# Designing a nanobody against an FCB-group RNA-binding protein

The target, an RNA-binding protein from the FCB group, or possibly one domain of it: MRNSERKPEPEQINKILSKIVSSKALKKGIINVRIEDLWKKVMGENVGKYTQKVEYKNSTLYVYLSSSVLRSELSYGTDKIISLLNSEIGENTISKIIFT

The starting nanobody, with residues numbered sequentially: DVQLVESGGGSVQAGGSLRLSCAASGKTFRILSMGWFRQAPGKEREGVAAGRTYSGSTYYADSVKGRFTVSLDNAENTVYLQMNSLKPEDTALYYCAAATKFPLDALDPKYYNYWGQGTQVTVSS

Folding the sequences together gives this model.
């Protein structure tokens, strides 16, 4: 026997669900909009000066560097850099880095 | 956030050897480079040897190349300095340091934001 009526309106439930989705979308949006700032925060301003662009797509981070020496240095340790970036994000968002 | 504890300093005759070690604790996964710096009385602190945690690449001051070897144990977050063929001019207070931002010059102390208390190395002639 079910005489429990709905306490909240469907619109109120949709509002709660929308806020939950907005939190996840905001987190993703922060990563997509602020990905270059994240890179500079983790690696430092001096690496940032040689960073031309940072793009994130399909769990891959693309880092465009103006220094071939720096590109070579960083390519030896991509796993550690991925770990540092993901730790700053708070989840395993990045699975691969490509230096170009 | 990161604490560094050096050990292994002491006194030795010229031509002798010493091994320094430095253990890092705390938020050690953020460390990008660890290294050894030294300061003799009346002199500026200078880089001796350093290693990058993400690649294992090592760097040495010209004055110690061929005599000193730096090594990193990333699993234990420990950096070692093996000092062979020691000379009186190697006498100094030796500091362990760690960087949580990428040091463009691994031997420049300005890139290092965590420092140990130092361990004295004295080489008598």
């Amino acid at each position: 026997m079910r005489n429990s009526e709905r306490k909240p309106e469907p619109e109120q439930i949709n509002k709660i669900l929308s806020k939950i989705v907005s939190s996840k979308a905001l987190k993703k949006g922060i990563i997509n909009v602020r990905i270059e700032d994240l890179w500079k925060k983790v690696m430092g301003e001096n690496v940032g000066k040689y960073t031309q662009k940072v793009e994130y797509k399909n769990s891959t981070l693309y880092v465009y560097l103006s220094s071939s020496v720096l590109r070579s240095e960083l390519s030896y340790g991509t796993d550690k850099i991925i770990s540092l970036l993901n730790s700053e994000i708070g989840e395993n968002t990045i699975s691969k880095i490509i230096f170009t | 956030d990161v604490q560094l504890v050096e050990s292994g300093g002491g006194s030795v005759q010229a031509g002798g050897s010493l091994r320094l070690s430095c253990a890092a604790s705390g938020k050690t996964f953020r460390i990008l480079s660890m290294g050894w710096f030294r300061q003799a009385p009346g002199k500026e602190r200078e880089g001796v040897a350093a290693g990058r945690t993400y690649s294992g690449s090592t760097y040495y001051a010209d004055s110690v190349k061929g005599r000193f070897t730096v090594s990193l144990d990333n699993a234990e977050n420990t950096v070692y300095l093996q000092m062979n063929s020691l000379k009186p001019e190697d006498t100094a207070l030796y500091y362990c340091a760690a960087a949580t931002k990428f040091p463009l010059d691994a031997l420049d102390p300005k890139y290092y934001n965590y420092w140990g208390q130092g361990t004295q190395v004295t080489v008598s002639s």

All complexes described here were modelled, so both the structures and the binding outcomes are predictions rather than measurements.

## CDR2 and CDR3 around target Glu73 and Asn46

The first nanobody mutant, R52K+P103F+L107S+Y111H, was a better predicted binder than the starting design. His111 formed a hydrogen bond to target Asn46, which Tyr111 had only grazed, and Phe103 brushed the same residue. Ser107, like the leucine before it, made no lasting contact. Lys52 gave up arginine's salt bridge to target Glu73, while binder Tyr54 replaced Tyr59 as that glutamate's hydrogen-bond partner. No single mutation could be credited, but all four were carried forward as the reference, the design to beat.

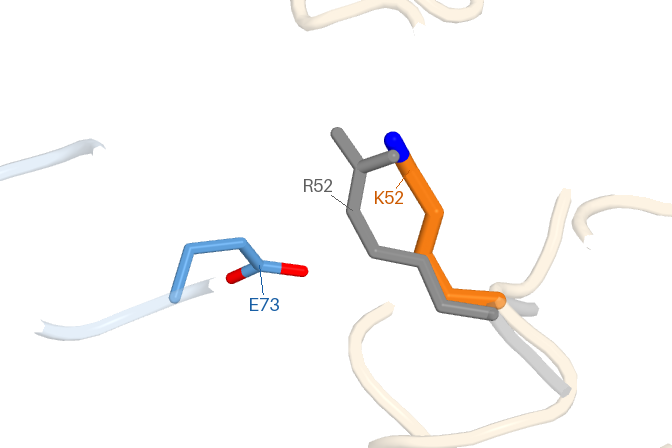
R52K beside target Glu73, with the old side chain in gray, the new one in orange and target residues in blue. These views use one predicted model apiece and draw its polar contacts as dashes; the description keeps to bonds found in a majority of the models.

With I31Y+K101D+F102N+H111R, the modelled interaction got weaker. The mutant could not be placed reliably, so its contacts were unknown. In the reference, binder Lys101 hydrogen-bonded to the backbone of target Lys41, and binder Phe102 lay against target Met43, Val47, Leu70, Glu73 and Leu74. Reversing the first residue's charge and making the second small and polar were both plausible causes.

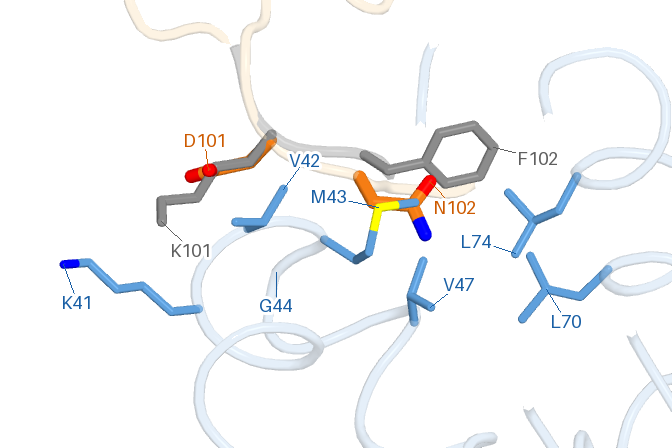
F102N and K101D, laid onto the earlier design's pose, near target Lys41, Met43, Val47, Leu70 and Leu74.

K52F was predicted to be very harmful. Lys52 had made only glancing contact with target Glu73, yet the mutant had no convincing docked position. A rigid, uncharged ring probably made a poor neighbor for the carboxylate, where lysine had offered flexibility and an opposite charge.

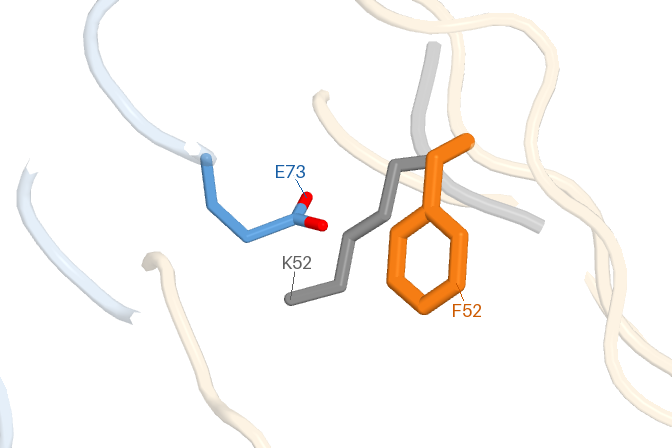
K52F next to target Glu73.

F102Y gave a poorer predicted binder. Phe102 combined a backbone-to-backbone hydrogen bond to target Met43 with packing in a largely hydrophobic patch. Tyrosine adds only a hydroxyl, but that was enough to leave the binding geometry uncertain. The patch may have lacked room for the hydroxyl, or a partner to hydrogen-bond with it.

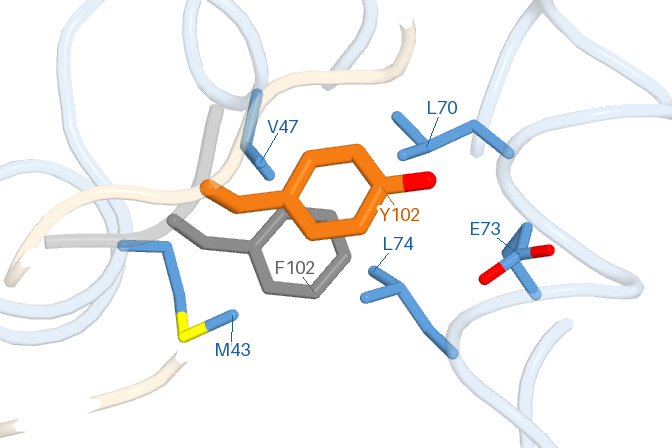
F102Y among target Met43, Val47, Leu70, Glu73 and Leu74.

The modelled interaction became much weaker with K101G+F103A+H111Y+N113D. This mutant removed the side chains that hydrogen-bonded to target Lys41 and Asn46, trimmed the ring at binder position 103, and added a negative charge at position 113, which had no regular target contact. No dependable complex emerged, and the mutations' effects could not be separated.

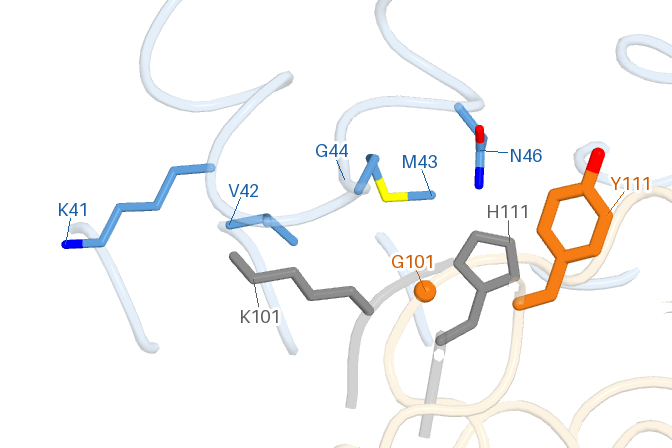
K101G and H111Y, with target Lys41, Val42, Met43, Gly44 and Asn46.

## The edge of CDR1 and the patch around target Leu74

T28D was predicted to be harmful. Binder Thr28 had no persistent contact with the target, and the mutant's placement was unresolved, so the contacts did not explain the result.

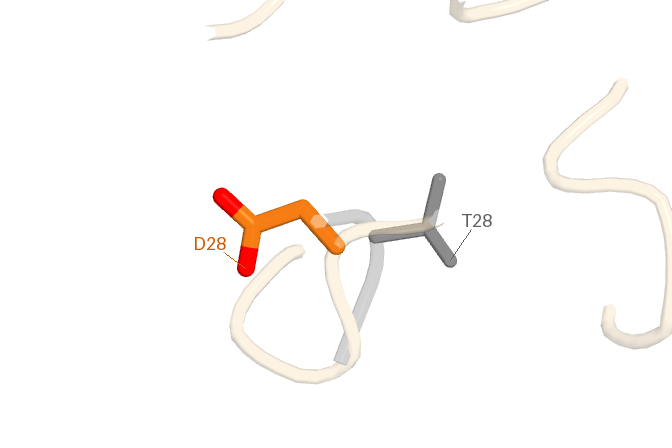
T28D, with no target residue close enough to be drawn.

S57E+F102S was also a poorer predicted binder, and its orientation on the target was unclear. Binder Ser57 had just reached target Glu73, so a glutamate there risked repulsion between like charges. Serine at position 102 removed the ring that packed against target Met43, Val47, Leu70 and Leu74. Either mutation could have been responsible.

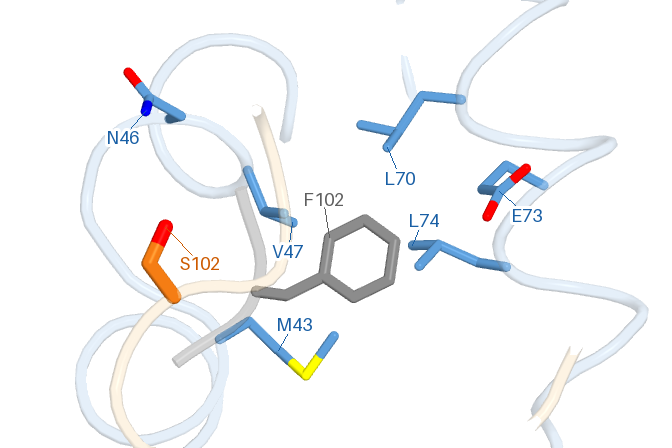
F102S, laid onto the earlier design's pose, facing target Met43, Val47, Leu70 and Leu74.

## CDR1 along the target's Lys80–Ser87 helix

R30Y+K52R made the modelled interaction stronger. Binder position 30 traded a salt bridge with target Glu88 for aromatic packing against target Leu84. The restored Arg52 both rested against target Glu73 and formed a salt bridge with it, which Lys52 had not done. Arginine's long reach and broad guanidinium group may have suited that glutamate. Both mutations entered the reference.

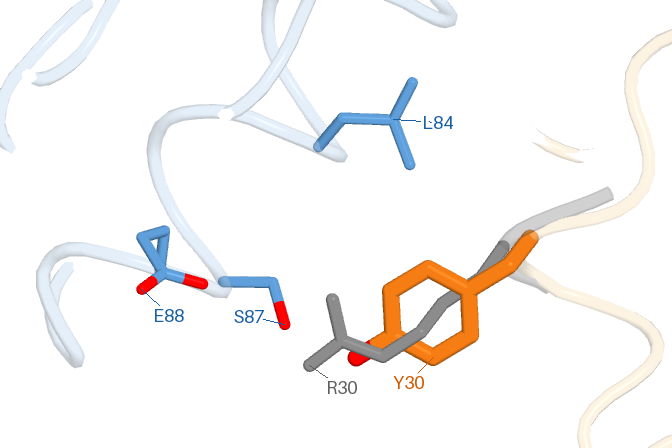
R30Y beside target Leu84, Ser87 and Glu88.

L32V produced a far better predicted binder and became the new reference. Leu32 had pressed against target Lys80, whereas the shorter Val32 only skimmed target Leu84. The new contacts appeared in CDR3: binder Lys101 packed against target Met43, Phe102 reached target Leu84, and Leu104 gained a backbone hydrogen bond to target Asn46 while leaving Glu73. A smaller side chain in CDR1 seemed to let the neighboring loop settle more closely onto the target.

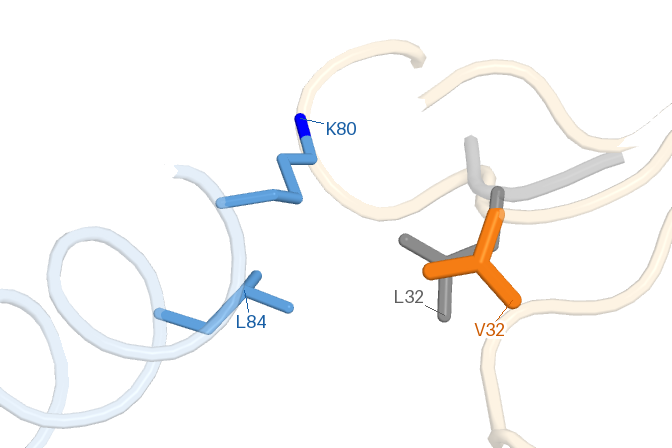
L32V near target Lys80 and Leu84.

The modelled interaction weakened with F29W+R52K. Trp29 kept the backbone hydrogen bond to target Lys80 but lost phenylalanine's packing along target Ser83, Leu84 and Ser87. Lys52 did form a salt bridge to target Glu73 this time, though without arginine's accompanying packing. Both positions thus kept their polar bond and lost close surface contact.

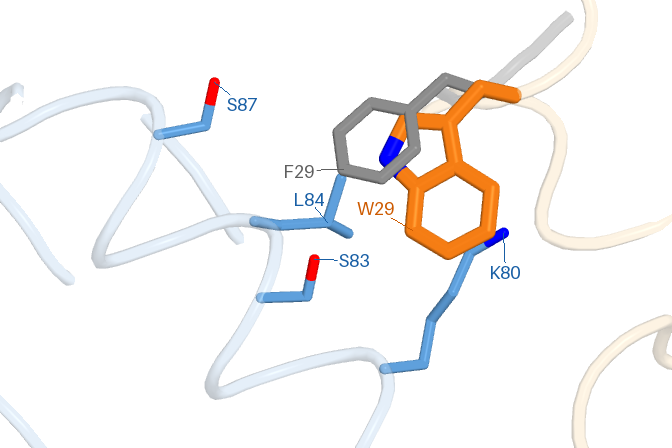
F29W alongside target Lys80, Ser83, Leu84 and Ser87.

Y30R was predicted to be harmless, with no real gain either, so the reference kept Tyr30. Arginine made only light contact with target Leu84, where tyrosine had packed, and binder Phe29 slipped away from target Ser87. This tolerance suggested that the earlier gain from R30Y+K52R owed more to Arg52, although that comparison had been made before Val32 was present.

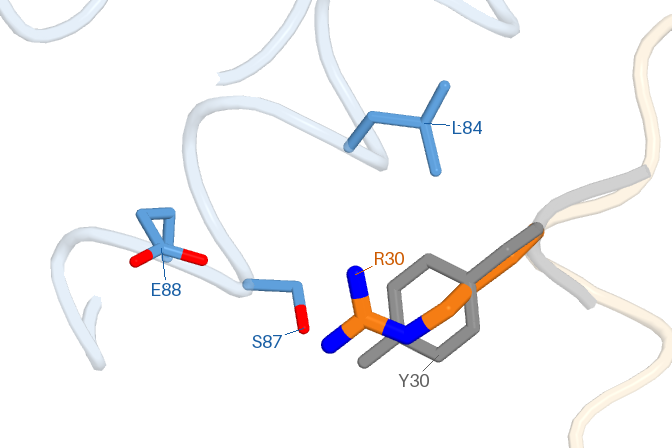
Y30R near target Leu84, Ser87 and Glu88.

On its own, F29W gave a poorer predicted binder. Trp29 retained the backbone hydrogen bond to target Lys80 and the packing on Ser83 and Leu84, but lost Ser87. Since Y30R had shed that same contact at no cost, its loss was an incomplete explanation. The bulkier indole may simply have fitted the helix surface less well than a phenyl ring.

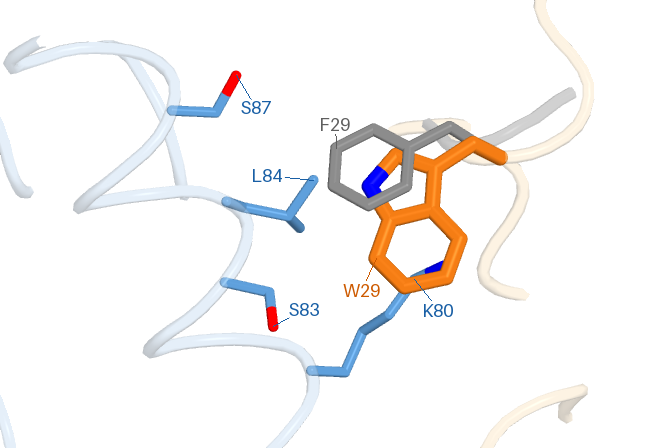
F29W against target Lys80, Ser83, Leu84 and Ser87.

## From target Tyr76 across to the Lys41–Gly44 stretch

I31L+Y54L+S55A+K101R was predicted to be strongly harmful and yielded no trustworthy arrangement of the two proteins. In the reference, binder Tyr54 hydrogen-bonded to target Glu73 and lay across Gly77 and Lys80, and leucine offered neither its hydroxyl nor its flat ring. The mutant also altered Ser55, which rested on target Tyr76, along with Lys101 and the lightly engaged Ile31, so Y54L was only one suspect.

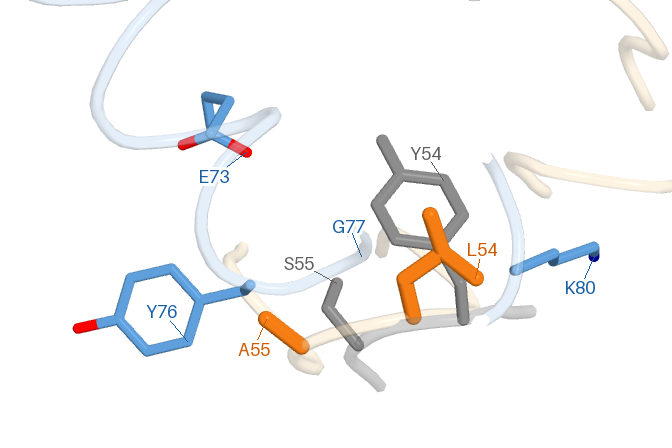
Y54L and S55A, with target Glu73, Tyr76, Gly77 and Lys80.

Y30R+F102Y+F103I+L104N was a much poorer predicted binder, again without a well-defined complex. Separately, Y30R had been neutral and F102Y unfavorable. In addition, F103I removed a ring that by now packed against target Asn46, and L104N put a polar amide where leucine had nestled among target Tyr50, Val69 and Leu70. Disrupting this hydrophobic stretch of CDR3 was the likely cause.

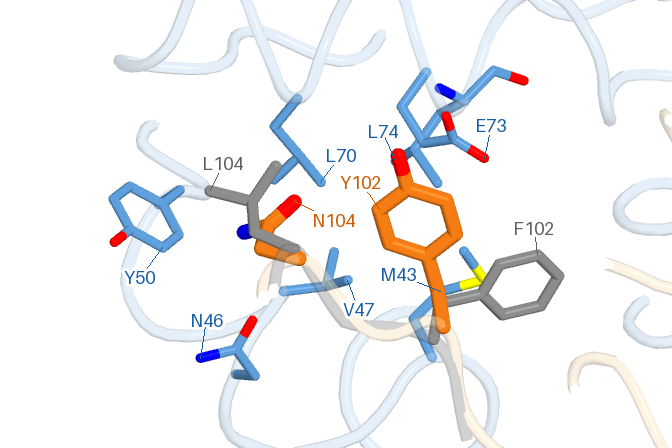
F102Y and L104N, laid onto the earlier design's pose, near target Met43, Asn46, Tyr50, Leu70 and Leu74.

F29W+K101G made the modelled interaction much weaker. Trp29 again missed target Ser87. Gly101 lost lysine's hydrogen bond to the backbone of target Lys41 and its packing on Met43 and Gly44, leaving only faint contact with Val42 and Met43. Binder Leu104 also shifted from target Tyr50 toward Glu73.

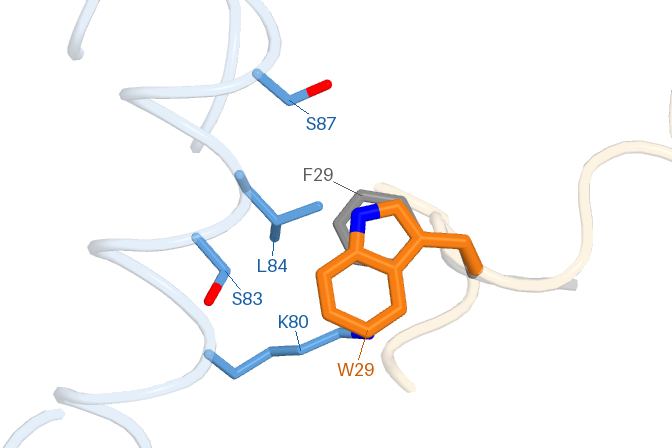
F29W beside target Lys80, Ser83, Leu84 and Ser87.

K101G alone was predicted to be very harmful, showing that a large loss did not require F29W. Glycine hardly reached target Met43, the hydrogen bond to target Lys41 disappeared, and binder Leu104 again left target Tyr50. Lysine appeared to work along its whole length, with the hydrocarbon chain packing and the amino tip bonding to the target backbone. Glycine's flexibility may also have loosened the loop.

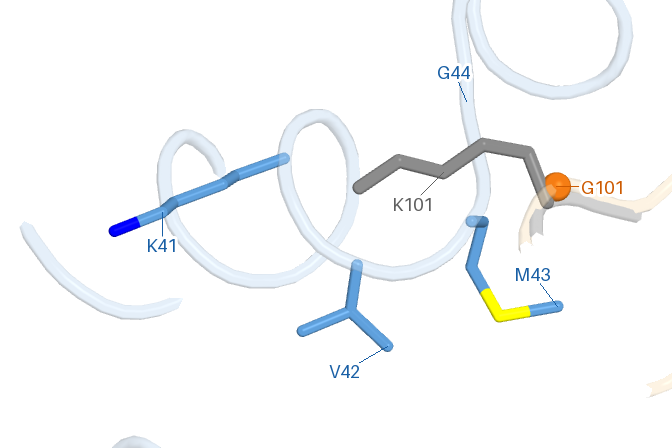
K101G by target Lys41, Val42, Met43 and Gly44.

## The whole interface

The best design was the reference established by L32V, which differed from the start by R30Y+L32V+P103F+L107S+Y111H. It was a far better predicted binder than the starting nanobody, although confidence in its modelled interface was only moderate.

Its sequence: DVQLVESGGGSVQAGGSLRLSCAASGKTFYIVSMGWFRQAPGKEREGVAAGRTYSGSTYYADSVKGRFTVSLDNAENTVYLQMNSLKPEDTALYYCAAATKFFLDASDPKHYNYWGQGTQVTVSS

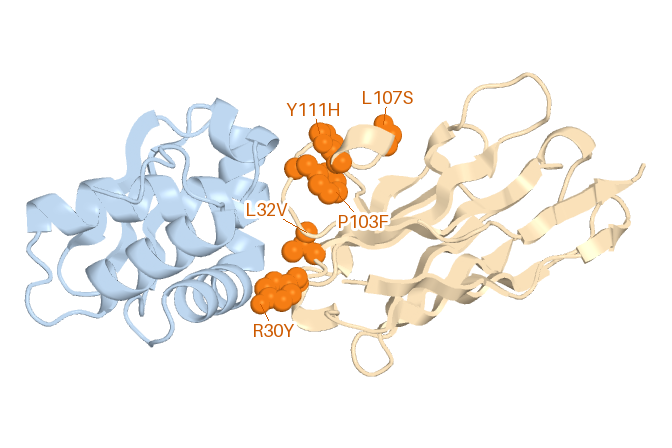
The final complex, with the target in pale blue, the binder in pale orange and side chains that differ from the start as orange spheres.

For this target, the predictions favored a hydrophobic CDR3 held in place by hydrogen bonds. Binder position 102 did best as phenylalanine, packed against target Met43, Leu74, Ile81 and Leu84, with Lys101 beside it reaching the backbone of target Lys41. Leu104 covered target Tyr50, Val69 and Leu70, while Phe103 and His111 met target Asn46, though these three positions were never tested alone.

In CDR2, the favored partners for target Glu73 were a positive side chain at position 52, probably best as arginine, and the hydroxyl-bearing ring of Tyr54. In CDR1, the models preferred phenylalanine at 29 along the target helix and the compact valine over leucine at 32, while position 30 accepted tyrosine or arginine.

The predictions argued against polar groups at 102, even a single hydroxyl, and against glycine at 101, phenylalanine at 52, tryptophan at 29 and aspartate at 28.